The target is a bacterial protein region annotated as a DNA polymerase beta domain. Its binding site spans a largely hydrophobic helix, with acidic residues at one end, and a neighbouring strand.

Target sequence: MSVETRRLIAAITPILQRNRVVSAALFGSVARGEARPDSDLDLLVEFAPDVDLLDAAGLKLELEERLGRPVDLVSRRSLKPRLAPNILADCVPIL

Starting nanobody (VHH): QVQLQESGGGLVQAGGSLRLSCTASGRTSSIKVMGWFRQAPGKEREFVATVLVSSGRTDYADSVKGRFTISRDNAKNTVYLQMNSLKPEDTAVYYCAAFGDGDKGYTLFTSYWGQGTQVTVSS

The predicted pose of the binder on its target:
Amino acid sequence: MSVETRRLIAAITPILQRNRVVSAALFGSVARGEARPDSDLDLLVEFAPDVDLLDAAGLKLELEERLGRPVDLVSRRSLKPRLAPNILADCVPIL
Amino acid sequence: QVQLQESGGGLVQAGGSLRLSCTASGRTSSIKVMGWFRQAPGKEREFVATVLVSSGRTDYADSVKGRFTISRDNAKNTVYLQMNSLKPEDTAVYYCAAFGDGDKGYTLFTSYWGQGTQVTVSS
């Protein structure tokens, strides 16, 4: 795992924790080591049961402000079964 | 697609009030959350207030709690920010944001942003 990816994980982990994320993983081009510095950051997340869409939007924005790049959140609970194998194959666990 | 247009910014004395408006057009039925953010010169954009379209639940930054109120007119696809007891520290460009149905068949949100409206609070 690259130094850049370790720094990214360290930067976002406290943000994920205070926004009631129960588990998280990177996937997509950043997880595969293929991303440019401004590429979207793809996160697979599981929220605590009381998190609503307002809370989730707040997380997305806080991450984007911290990182200066777009962040795409994918909810593990809402992930369509057809898409799950491809996404899970790339995952780099964070939390 | 969603387009956002802010209005209501201006110059106001400390202790005064302003009301910002943001009207959404386009595919507005997809919008789930609307809100306000601000950016002062030399600073990062910061959260001010959000509202959940479905329930009307709101959230505020600590720095504005008790002074600012976000509200929404469902019939007009418009969100307002009532700003009372304004301080010089509230001086910023205020941006409207909307978060709608996600893209690619799996993301939670697509984000939309307005162009911003200037609020200046003088002493």
């Amino acid at each position: 795992m690259s130094v850049e990816t370790r720094r990214l994980i360290a930067a976002i982990t406290p943000i994920l924790q205070r926004n009631r994320v129960v588990s998280a993983a990177l996937f997509g081009s950043v997880a595969r080591g293929e991303a440019r510095p401004d590429s979207d950051l793809d996160l697979l997340v599981e929220f605590a049961p009381d998190v609503d869409l307002l809370d989730a939007a707040g997380l997305k924005l806080e991450l984007e402000e911290r990182l200066g790049r777009p962040v795409d959140l994918v909810s593990r609970r809402s992930l369509k079964p057809r898409l799950a194998p491809n996404i899970l194959a790339d995952c780099v666990p964070i939390l | 697609q969603v387009q956002l247009q802010e209005s209501g910014g201006g110059l106001v004395q400390a202790g005064g009030s302003l009301r910002l408006s943001c009207t959404a057009s386009g595919r507005t039925s997809s919008i789930k959350v609307m809100g306000w953010f601000r950016q002062a010169p030399g600073k990062e954009r910061e959260f001010v207030a959000t509202v959940l379209v479905s329930s009307g639940r709101t959230d505020y930054a600590d720095s504005v709690k008790g002074r600012f109120t976000i509200s929404r007119d469902n019939a007009k696809n418009t969100v307002y920010l009532q700003m009372n007891s304004l301080k010089p520290e509230d001086t910023a460009v205020y941006y409207c944001a909307a978060f709608g149905d996600g893209d690619k068949g799996y993301t939670l949100f697509t984000s939309y942003w307005g162009q911003g409206t200037q609020v200046t609070v003088s002493s």

All structures and effects on binding described here come from computational prediction, not from experiments. Residues are numbered sequentially along each chain, without an antibody numbering scheme.

At the start, binder K32, V33, F37, T50, F99 and F109 cover the target helix around L53, L54, A57 and L61. Binder R57 pairs with target D52 and D55, while CDR3 residues 106 to 108 follow the target strand from D72 to V74.

The first candidate, G105Y/Y106N, ranks far lower than the start. Binder Y106 originally rests against target F27 and V74, while G105 grazes target K80 and L83. The mutant cannot be placed reliably, and either losing the ring or filling the glycine's space could be responsible.

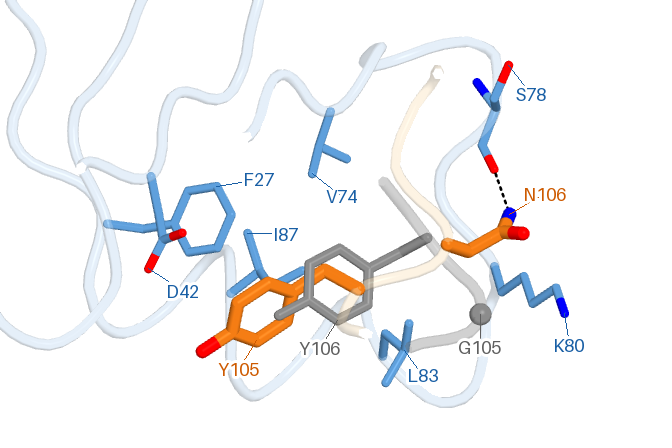
G105Y/Y106N near target F27, V74, K80 and L83, with old side chains gray, new ones orange and target residues blue. Each close-up shows one of several predicted models, with close polar atoms joined by dashes; the text counts only contacts that most of the models share.

R57F is predicted to weaken binding. In CDR2, the arginine forms salt bridges with target D52 and D55 and leans on target L54. Phenylalanine cannot pair with the acids, which probably explains the loss, although the new pose is uncertain.

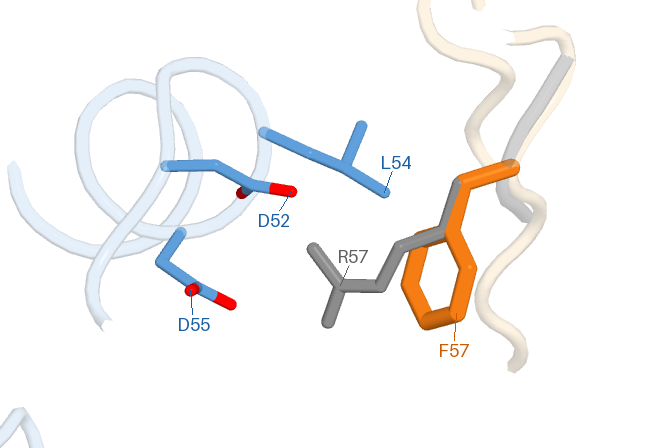
R57F laid onto the earlier pose, beside target D52, L54 and D55.

T50L comes out far ahead in the prediction and becomes the running best. The CDR2 threonine contacts only target L54, whereas leucine also reaches target L61, and binder L52 gains contact with target L53. A longer, nonpolar side chain appears to suit this leucine-rich face.

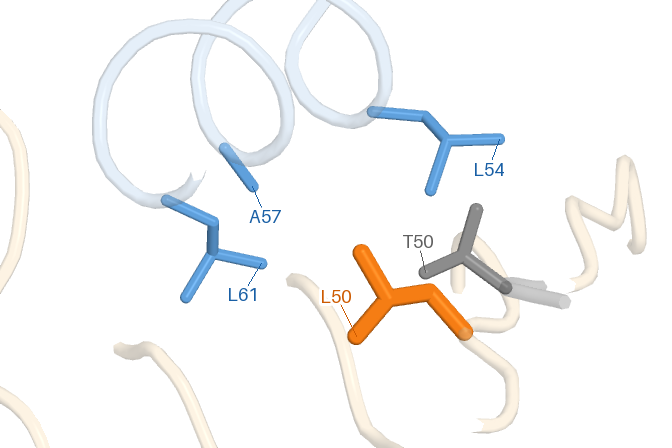
T50L beside target L54, A57 and L61.

S29D/V33I/L50T/T107D ranks far below the T50L design and has no dependable pose. It undoes the helpful leucine and puts an acid where binder T107 meets target D72, plausibly causing repulsion. Binder V33 had touched target L54 and A57, and S29 had no steady partner, but individual effects cannot be separated.

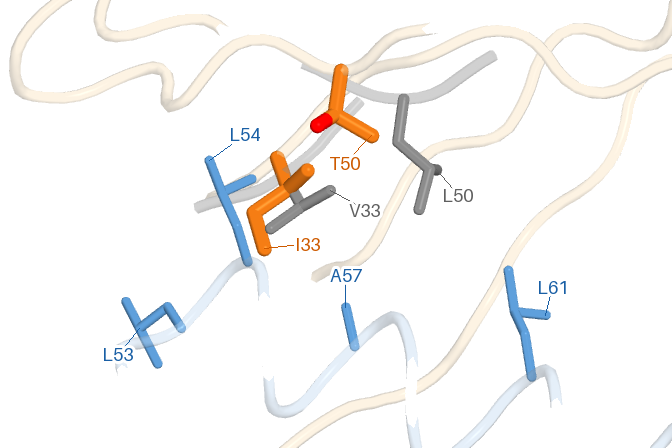
V33I and L50T near target L53, L54, A57 and L61.

T107L/S111V is predicted to bind much more tightly, and both CDR3 mutations are carried forward. Position 107 still lies against target D72, and 111 still only brushes target K60. Binder F99 trades target K60 for A57, which binder V33 releases. Extra nonpolar surface may help, but these modest changes do not explain so large a gain.

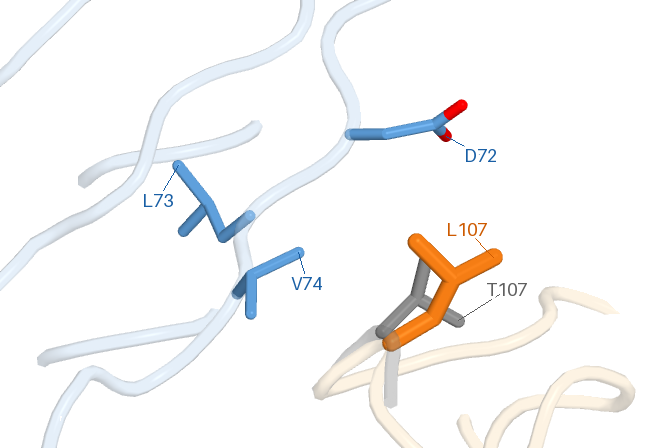
T107L alongside target D72, L73 and V74.

With V33Y/R57T/K104R/Y106N, the design falls far behind in the prediction, and its placement is unresolved. It gives up the arginine that pairs with target D52 and D55, along with the ring now covering target V74, L83 and I87. Both losses are plausible causes. Tyrosine at 33 might also crowd target L53 and L54, while binder K104 had only skimmed target L83.

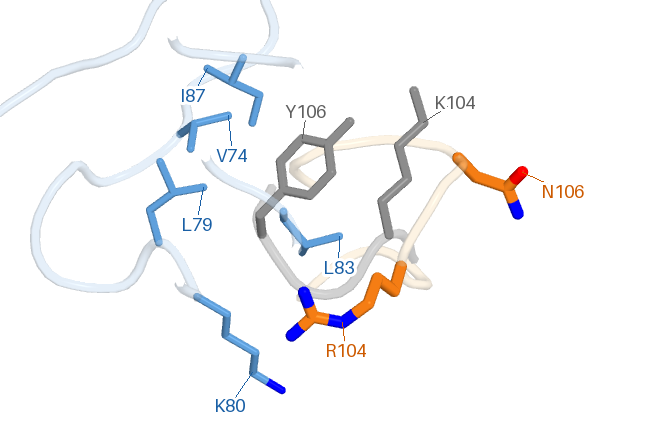
Y106N and K104R laid onto the earlier pose, near target V74, L83 and I87.

K32A/T110N ranks lower than the running best. Alanine in CDR1 keeps little of the lysine's contact with target L53, and position 110 has no steady partner either way. The pose shifts: binder G105 gains a backbone hydrogen bond to target S75, but packing on target A57 and I87 by binder F99 and Y106 is lost. The exchange seems unfavorable.

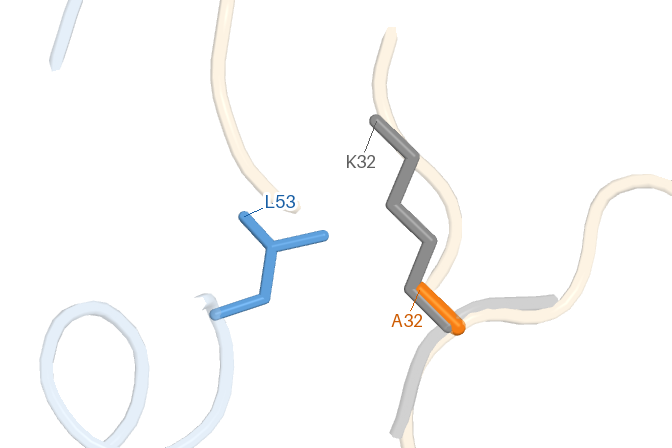
K32A beside target L53.

V33I/L108F is predicted to bind far more weakly. Isoleucine retains target L53 and L54. Phenylalanine keeps the leucine's packing on target L53 and L73 and its backbone hydrogen bond to L73, and adds target A56. The contacts do not explain the drop, though larger side chains may strain a snug fit.

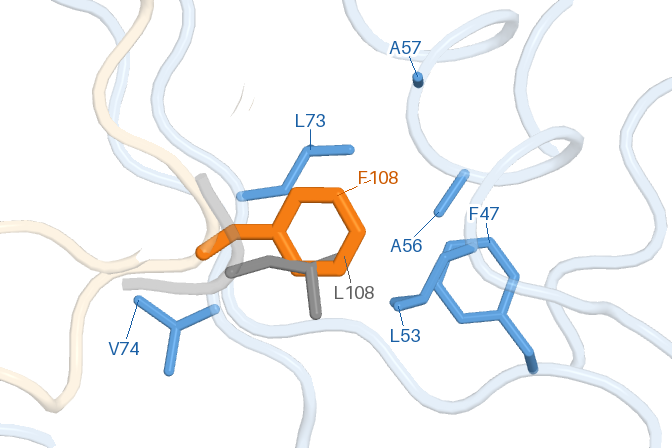
L108F among target F47, L53, A56 and L73.

G105Y/F109E comes out far behind in the prediction. Binder F109 sits on target L53, A56 and A57, whereas glutamate finds no lasting contact, probably because this nonpolar patch offers a charge nothing to pair with. In the shifted pose, Y105 reaches target V74, L83 and I87, without rescuing the candidate.

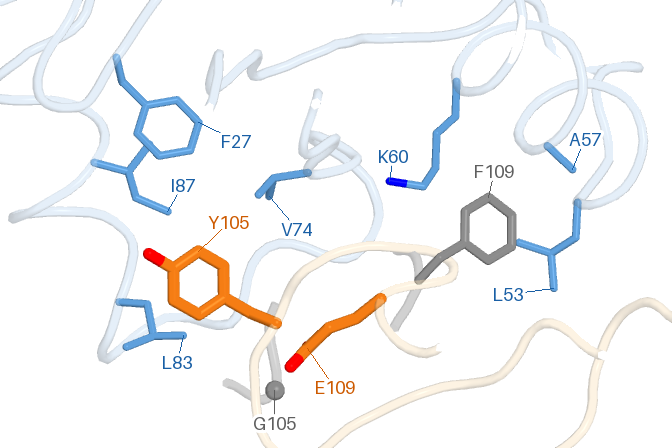
G105Y/F109E with target L53, A57, V74, L83 and I87.

For L52M/G105I/Y106F/L108M, the prediction is weaker binding. Binder M52 keeps the leucine's partners, I105 has no steady contact, and F106 holds target V74 and L83 but loses I87. Binder M108 leaves target L53 for F47, V74 and S75 while preserving the backbone bond. The new contacts may be poor substitutes for those lost.

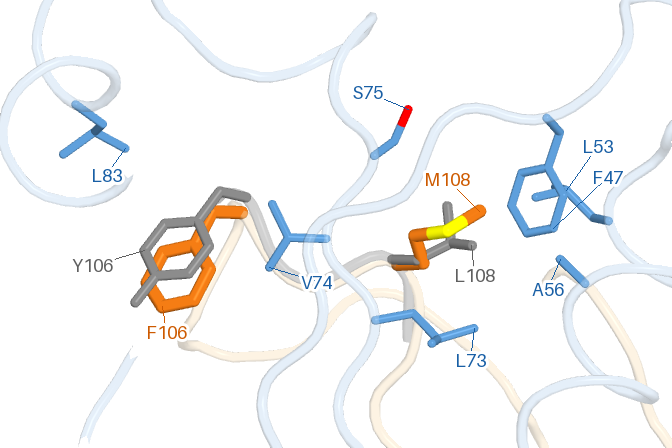
L108M and Y106F near target F47, L53, L73, V74 and L83.

G100V ranks about level with the running best and is not kept. Neither glycine nor valine at this CDR3 position steadily touches the target, which fits the lack of effect.

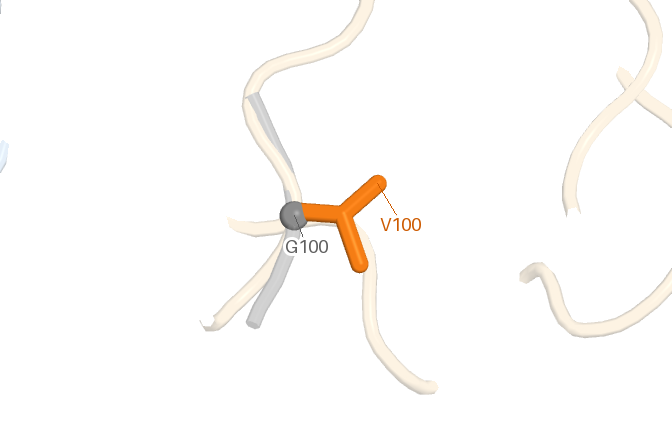
G100V, with no target residue close enough to draw.

L52K/L108S is predicted to weaken binding greatly, and no reliable pose emerges. Binder L52 had rested on target D52, L53 and L54, and binder L108 on target L53 and L73. Lysine could in principle pair with the acid, but losing both leucines likely removes too much hydrophobic packing.

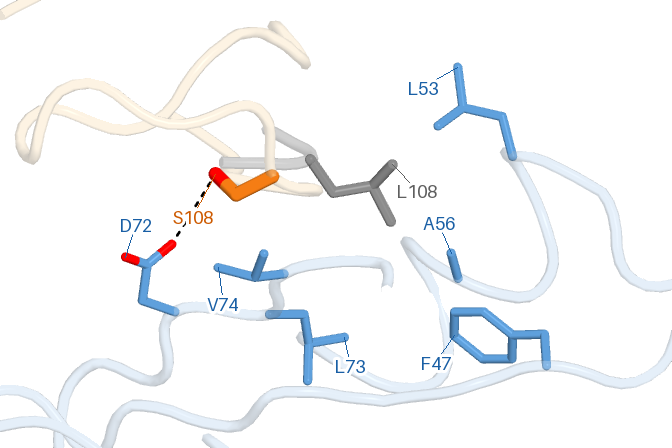
L108S amid target F47, L53, A56 and L73.

D103E leaves the ranking essentially unchanged, so the running best stands. The CDR3 side chain grows longer and keeps its charge, still without a steady target partner.

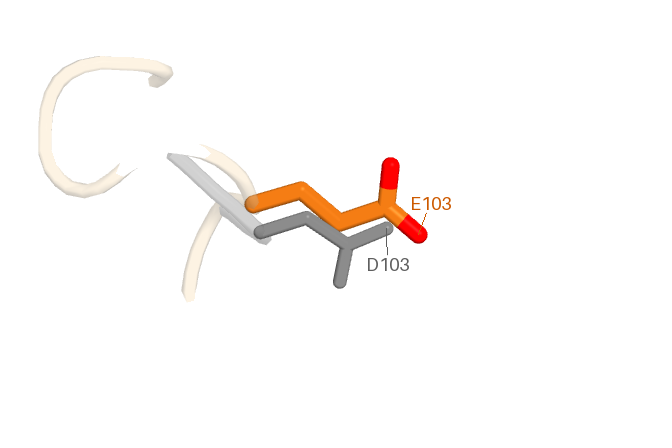
D103E, with no target residue within drawing range.

R57I/L108M ranks far lower. Isoleucine loses the salt bridges and only grazes target D52 and L54, and binder L52 loses its hold on those same residues. Binder M108 again leaves target L53 and spreads along the strand. Given R57F, the missing charge is a likely contributor, though methionine may share the cost.

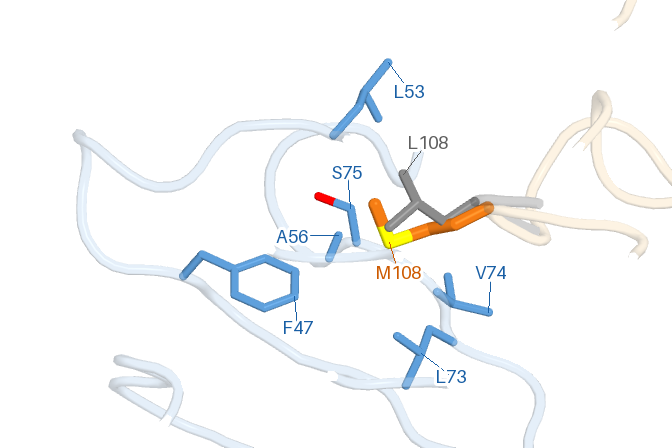
L108M with target F47, L53, A56, L73, V74 and S75.

K32A/G100V/D101N/D103E is predicted to strengthen binding and becomes the running best. Here binder A32 stays against target L53, and N101 joins it, where aspartate had no steady contact. V100 and E103, each neutral alone, remain unengaged. Removing charges beside the target leucine may help, but no single mutation can be credited, and K32A ranked lower when paired with T110N.

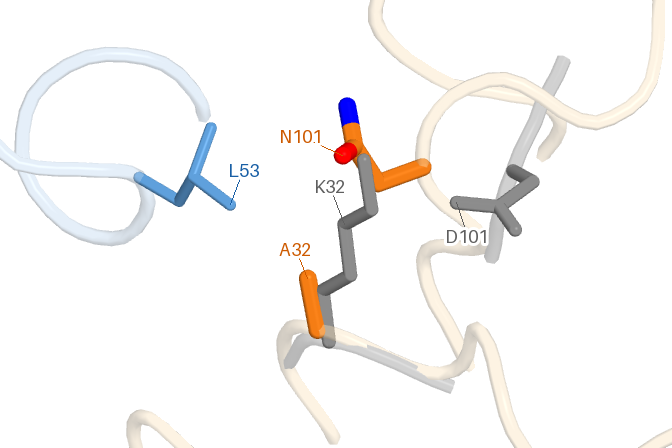
K32A and D101N around target L53.

N101V/F109D is predicted to bind much more weakly. Aspartate loses the ring's contacts with target L53, A56 and A57, while V101 scarcely reaches target L53 and binder A32 lets go of it. The backbone bond to target L73 moves from binder L108 to L107. As with F109E, an acid seems ill suited to this patch, although neither change is tested alone.

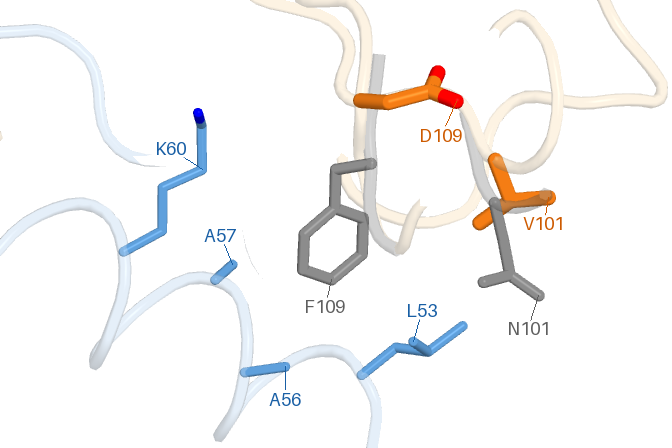
N101V/F109D near target L53, A56, A57 and K60.

The best design overall carries K32A/T50L/G100V/D101N/D103E/T107L/S111V. It ranks far higher than the start, and its interface is predicted with confidence.

Final sequence: QVQLQESGGGLVQAGGSLRLSCTASGRTSSIAVMGWFRQAPGKEREFVALVLVSSGRTDYADSVKGRFTISRDNAKNTVYLQMNSLKPEDTAVYYCAAFVNGEKGYLLFTVYWGQGTQVTVSS

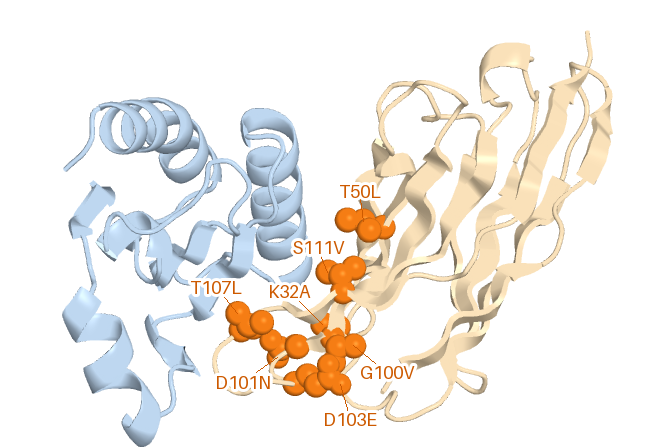
The final complex, with the target pale blue, the binder pale orange and side chains that differ from the start as orange spheres.

Against this target, the predictions favor broad nonpolar coverage of the helix. Leucine at binder position 50 is the clearest single gain, though in the final model it contacts only target L54, with binder F37 and F99 covering target L61. Binder V33, L52 and F109 extend this surface, and the uncharged A32 and N101 meet target L53. At the acidic edge, the predictions prefer binder R57, paired with target D52 and D55.

Along the strand, they favor binder L108 with its backbone bond to target L73, tyrosine at 106 over target V74, L83 and I87, and binder L107 together with V111. Binder positions 100 and 103 tolerate the changes tried. The changes to avoid, mostly inferred from combined mutations, are losing the positive charge at 57, an acid at 107 or 109, asparagine at 106, added bulk at 33, and replacing the leucine at 108.